The surface in play runs along a helix, across neighboring strands and into the loops around them, mixing greasy side chains with polar and acidic ones. It belongs to a Dubosiella protein with a HicB-like antitoxin domain, and the binder is a 65-residue minibinder. Every structure and binding effect here comes from computation rather than measurement.

Target: MKKLVYPAEFVKQDDGSYLVFFVDIPQCMTEGKDLPNALYMAEDCLKTWAQAMVDDGLSLPTATSGENAKPTKGGFISLATAELKDSKPVIKSVSLPHWMADEAAKAHLSLSGVLQEALSQKLSM

Starting binder: MRRVVRFLLRRVMDIAEKKLEEGNIPKLRRFLKLFREHMPGLSPEIQEEAEKALRGDPRIRAVIQ

Predicted starting complex, target first:
Amino acid sequence: MKKLVYPAEFVKQDDGSYLVFFVDIPQCMTEGKDLPNALYMAEDCLKTWAQAMVDDGLSLPTATSGENAKPTKGGFISLATAELKDSKPVIKSVSLPHWMADEAAKAHLSLSGVLQEALSQKLSM
Amino acid sequence: MRRVVRFLLRRVMDIAEKKLEEGNIPKLRRFLKLFREHMPGLSPEIQEEAEKALRGDPRIRAVIQ
């Protein structure tokens, strides 16, 4: 698993809840009802976004170090962490009956996609 | 890019809808102000989709004017 650390700005609202903005990731924003929940939501937001980027083959932005991150919205900076699943693909060779390969091609099916779905079901995932 | 756009818009709309359900219009207005100040850091495509989503909800549109 890959571990990530990014600075986030926590902005307290009048009712004690917090908005969370990521310094390096404008697409990551969330809210928590109190500080413990806001930290949880920030780390969930980071995990979800980063996993989607890695799964799409996109690179992650360089994290600003916590000492260099400055609040811009009147909040405070804290670090959020996330752990990602290993998404590095492994190539495995398989053989199919010729007619099955032809029909899959005609239907525009992704062989790797179909295999992953079937494996997920067999592994109770 | 489409997944990243959906991710952002879902988060923004969830936050806005919660504030609407709470009936706290000043809090919603402050959130929308912070988000619109945040938006120039996004790609033009994302900015356009975000504006479309915000202005597509009459309750939110009334607040951002």
């Amino acid at each position: 698993m890959k571990k990530l650390v990014y600075p986030a700005e926590f902005v307290k609202q009048d009712d004690g809840s917090y908005l969370v903005f990521f310094v390096d990731i404008p697409q990551c924003m969330t809210e928590g009802k109190d500080l413990p929940n806001a930290l949880y939501m920030a780390e969930d937001c980071l995990k979800t976004w980063a996993q989607a980027m890695v799964d799409d083959g996109l690179s992650l932005p360089t994290a600003t170090s916590g000492e260099n991150a400055k609040p811009t919205k009147g909040g405070f900076i804290s670090l959020a962490t996330a752990e990602l699943k290993d998404s590095k693909p492994v190539i495995k060779s398989v053989s199919l009956p010729h007619w099955m390969a032809d029909e899959a091609a005609k239907a525009h099916l992704s062989l790797s996609g179909v295999l992953q779905e079937a494996l997920s079901q067999k592994l109770s995932m | 890019m489409r997944r990243v756009v959906r991710f952002l818009l879902r988060r923004v709309m969830d936050i806005a809808e919660k504030k609407l359900e709470e009936g706290n219009i000043p809090k919603l207005r402050r959130f929308l102000k912070l988000f619109r100040e945040h938006m120039p850091g996004l790609s033009p495509e994302i900015q356009e989709e975000a504006e479309k989503a915000l202005r597509g909800d009459p309750r939110i549109r009334a607040v951002i004017q």

The first design makes the edit L42->R in a binder loop, and the modeled complex is essentially unaffected. The starting binder has no reliable docked position, and arginine does not give it one, so the start remains the best design so far.

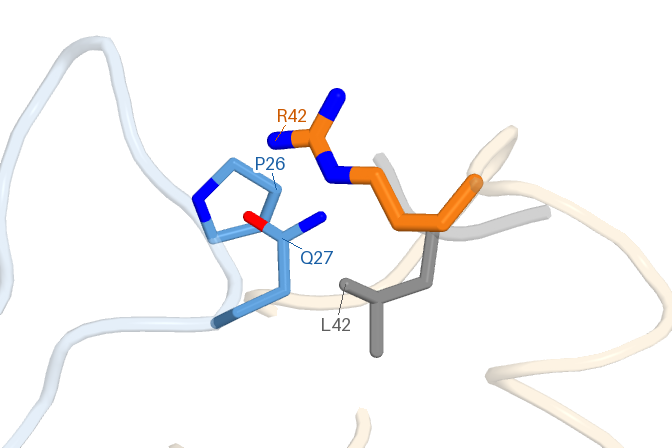
L42->R near target P26 and Q27, with the old side chain gray, the new one orange and target residues blue. Here and below, any dashes link polar atoms that lie close in one sampled model; some don't hold up in repeat predictions, and the text doesn't count them.

The L42->N variant is predicted to bind more strongly. The binder now settles into place, with N42 resting against target P26 and hydrogen bonding to target Q27. A short amide seems to suit this loop better than leucine or a long, charged arginine. N42 is carried forward.

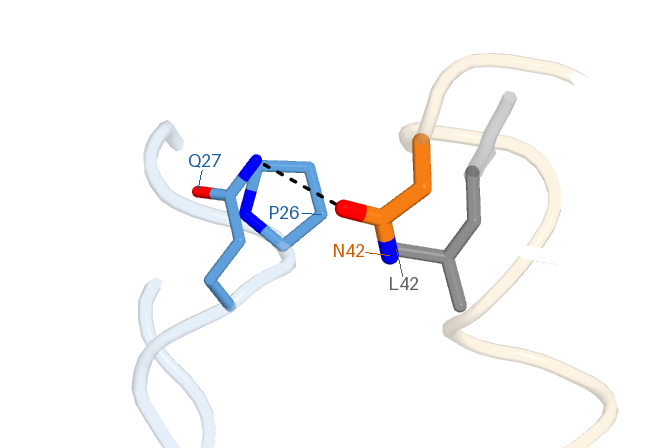
L42->N with target P26 and Q27.

Should the binder carry R3->S and R11->N, both in its first helix, its affinity is expected to hold steady. The arginines lose their salt bridges to target D56 and D44, but S3 hydrogen bonds to D56, and N11 to the backbone of target M29. These new bonds may offset the loss. Neither edit is kept.

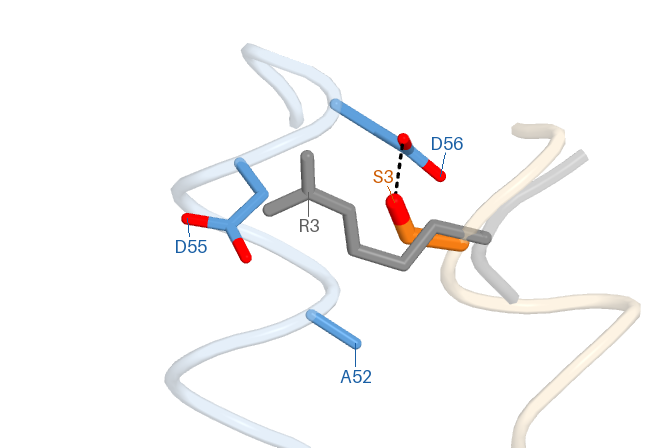
R3->S with target A52, D55 and D56.

In the variant with R6->K and R11->Y, predicted recognition of the target is poorer, and the docking becomes uncertain. Binder R6 only grazed target E117, while R11 paired with target D44 and lay against C45. Tyrosine cannot replace that charge and may fit badly, but the two edits cannot be judged separately.

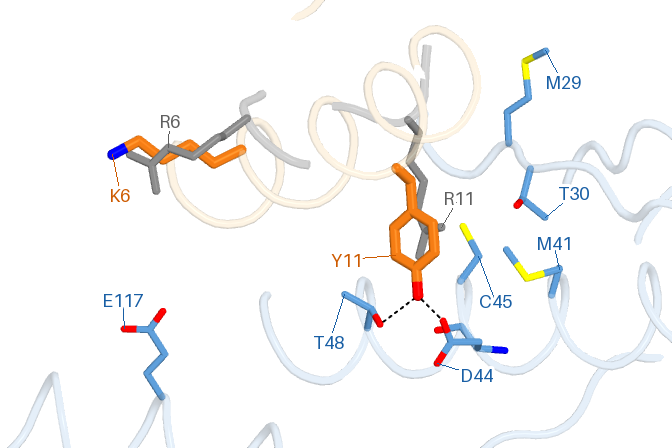
R6->K and R11->Y with target residues including D44, C45 and E117.

With H38->A and N42->T in place, predicted binding stays level. H38, in the binder's second helix, touched target F21, P26 and K73 and hydrogen bonded to K73 and the F22 backbone. Alanine keeps only P26, and T42 leans on target Q27 without the hydrogen bond. Fresh contacts from binder R2 and V4 may compensate. The pair is not adopted.

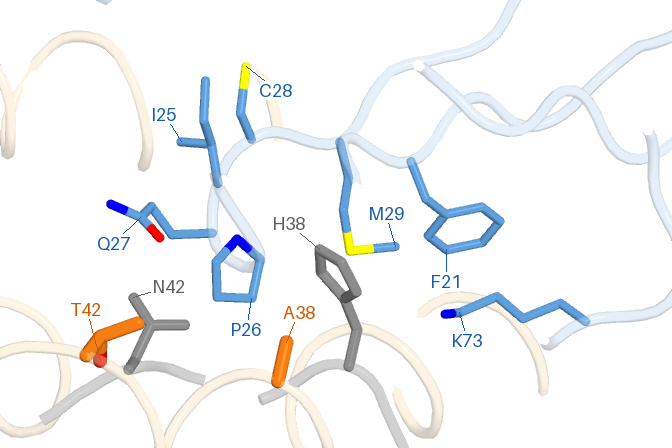
H38->A and N42->T with target residues including F21, P26, Q27 and K73.

N42->F is predicted to be detrimental to binding, relative to the best design so far. The asparagine's contacts with target P26 and Q27 give way to an unsettled complex. Phenylalanine is bulky and cannot make the hydrogen bond to Q27, which again suggests a site for small polar residues.

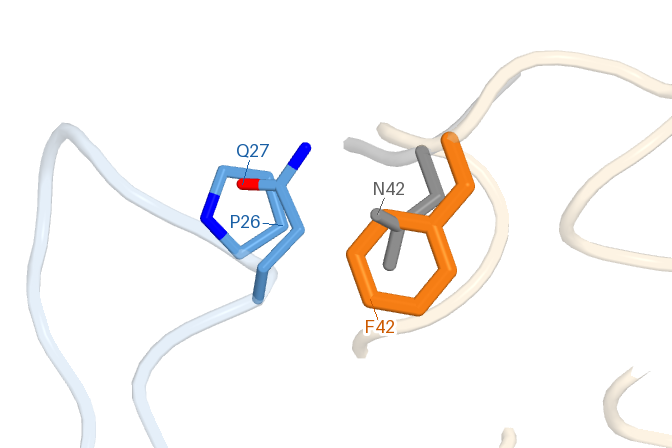
N42->F with target P26 and Q27.

When L8->H is modeled, the complex is destabilized. L8, in the binder's first helix, sat against target Q27, and with histidine there the binder finds no dependable placement. A rigid, polar ring may be a poor substitute for an aliphatic side chain here.

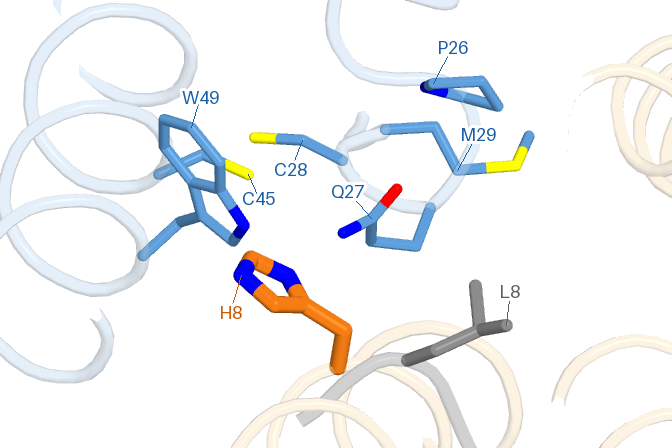
L8->H with target residues including Q27, C28 and W49.

The variant with L8->V and H38->N is expected to bind more strongly. V8 keeps the contact with target Q27 using a smaller nonpolar side chain. N38 gives up the histidine's contacts with target F21, F22 and K73, but stays against P26 and hydrogen bonds to its backbone. Either edit could be responsible, and both are carried forward.

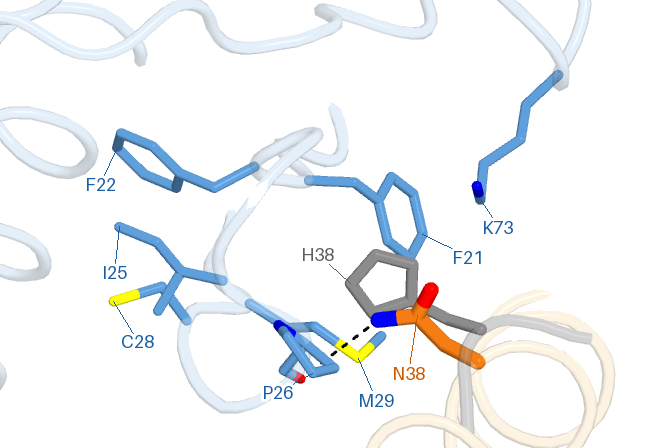
H38->N with target residues including F21, P26 and K73.

Should the binder carry R2->S, its predicted affinity will hold steady. Near the start of the chain, R2 lay against target L58, whereas serine just brushes target D56, and binder V4 picks up target A52. The long side chain looks dispensable, but the best design so far stands.

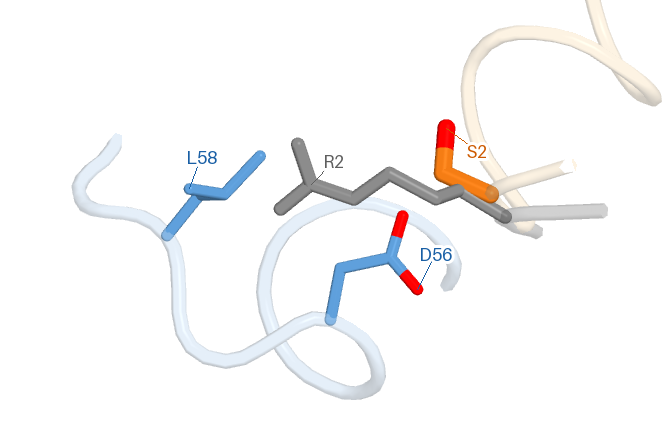
R2->S with target D56 and L58.

In the I46->N variant, modeled recognition of the target is much poorer, and no clear binding position emerges. I46, in the binder's third helix, hardly reached target Q27, so its target contacts do not explain the drop. The isoleucine may instead support the binder's own fold.

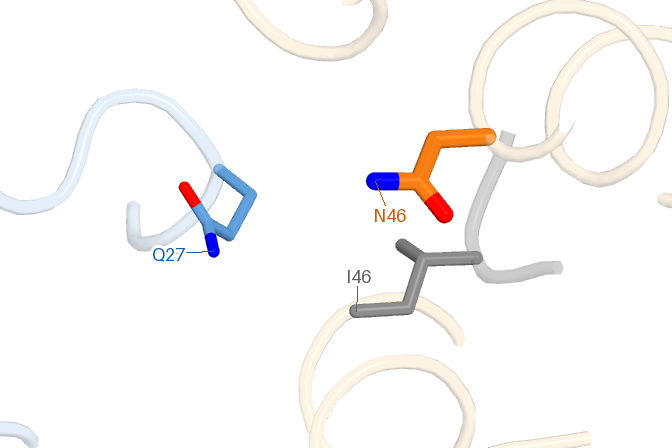
I46->N with target Q27.

With L34->R in place, predicted binding rises sharply. In the binder's second helix, leucine touched target F21 and K73, while arginine lies across target L19 and F21. It makes no salt bridge, so its long hydrocarbon stem may be what suits this greasy patch. Nearby, binder F31 gains target L19, N38 gains target F21, and N42 bonds to the backbone of target P26. R34 is carried forward.

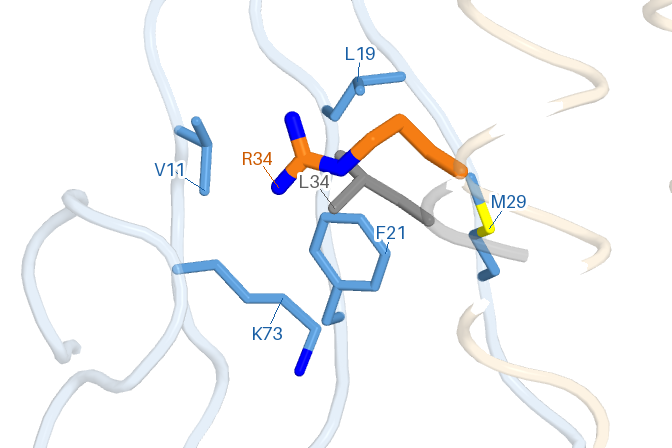
L34->R with target residues including L19, F21 and K73.

Together, F7->Y and I46->T are expected to be very detrimental to binding. F7, in the binder's first helix, nestled among target Q27, C28, C45, T48 and W49. Tyrosine keeps only T48 and adds A52, perhaps because the pocket has no place for a hydroxyl. T46 makes no lasting target contact, and since a polar residue there hurt before, the blame cannot go to tyrosine alone.

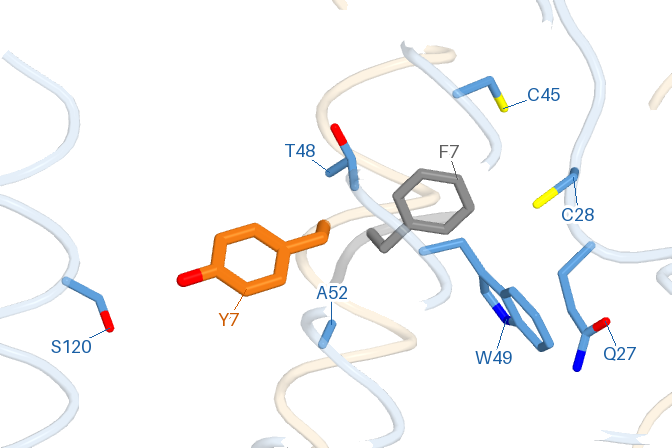
F7->Y with target residues including C45, T48, W49 and A52.

When F31->P is modeled, the complex is strongly destabilized and loses its defined arrangement. Binder F31 covered target L19 and M29. Proline removes that aromatic surface and probably distorts the binder's second helix as well.

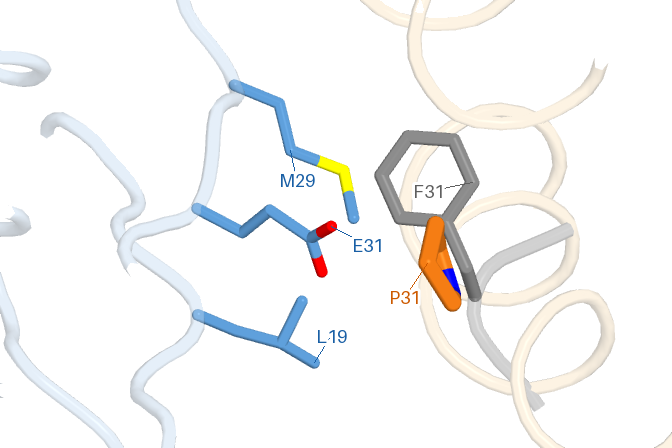
F31->P laid onto the earlier design's pose, with target L19, M29 and E31.

The variant with K19->Y and N42->S is predicted to bind about as strongly as the best design so far. In the binder's first helix, Y19 replaces a salt bridge to target E31 with a hydrogen bond and packing, while binder K18 takes over the charge pairing. S42 only skims target P26 and Q27, where asparagine bonded to the backbone. Gains and losses may cancel, and neither edit is kept.

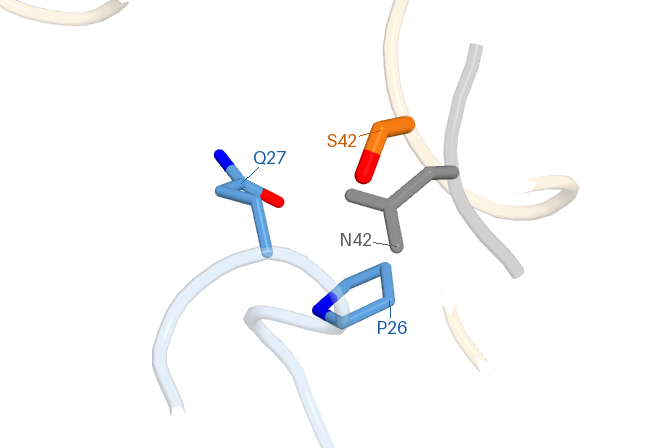
N42->S with target P26 and Q27.

Should the binder carry K27->R in its second helix, its affinity is expected to stay much the same. Lysine paired with target D15 and hydrogen bonded to S17. Arginine keeps D15 and reaches target Q13 and D14 instead of S17. Either positive side chain seems adequate for this acidic loop, and lysine stays.

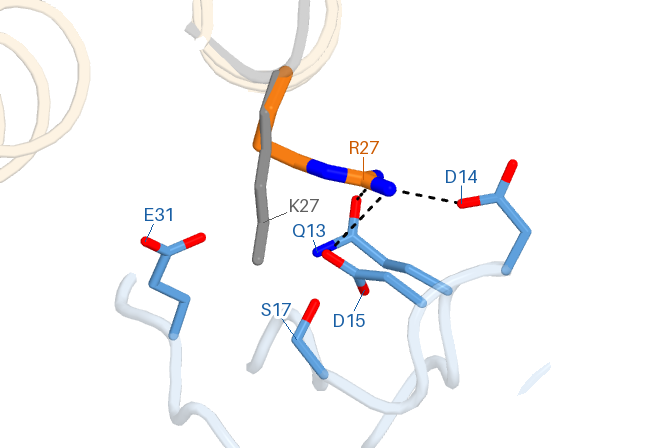
K27->R with target residues including Q13, D14, D15 and S17.

In the variant with R2->S and R30->N, predicted recognition of the target is better. S2, like the arginine it replaces, makes only glancing contact. In the binder's second helix, R30 hovered near target Q13 and D14, whereas N30 hydrogen bonds to Q13, and binder K27 now also presses against target D15. R2->S was neutral in an earlier design, which points toward N30, though that edit is never tested alone. Both are kept.

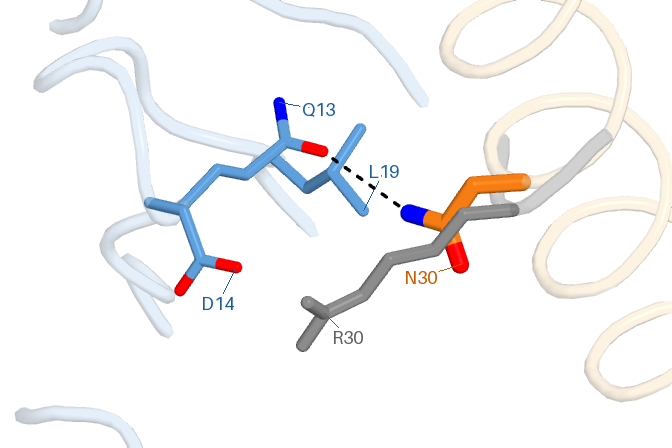
R30->N with target Q13, D14 and L19.

That design is the best overall, carrying R2->S, L8->V, R30->N, L34->R, H38->N and L42->N. It is predicted to bind far better than the start, with a well-defined interface.

Final binder: MSRVVRFVLRRVMDIAEKKLEEGNIPKLRNFLKRFRENMPGNSPEIQEEAEKALRGDPRIRAVIQ

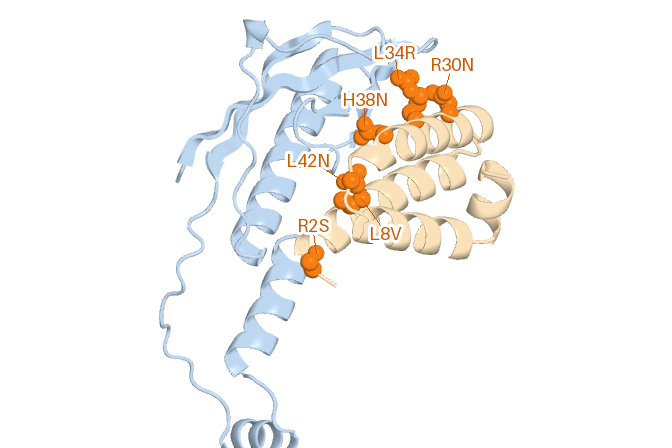
The final complex, with the target pale blue, the binder pale orange and side chains that differ from the start as orange spheres.

For this target, the predictions favor a nonpolar center with polar contacts around it. On the binder's first helix, that means phenylalanine at 7 in the pocket by target C45, T48 and W49, with valines at 4 and 8 against target A52 and Q27. On the second helix, binder F31, F35 and a long arginine at 34 cover target L19, F21 and M29.

Around that center, the predictions favor short amides: binder N38 and N42 for the backbone of the target's P26 and Q27 loop, and binder N30 for target Q13. Binder R11, K19 and K27 meet target D44, E31 and D15, though designs with some polar replacements hold level.

The predictions argue against bulky residues at binder position 42, histidine at 8, proline at 31 and polar residues at 46, even though that position scarcely meets the target. Tyrosine at 7 or 11 is also suspect, but each appears only alongside another edit.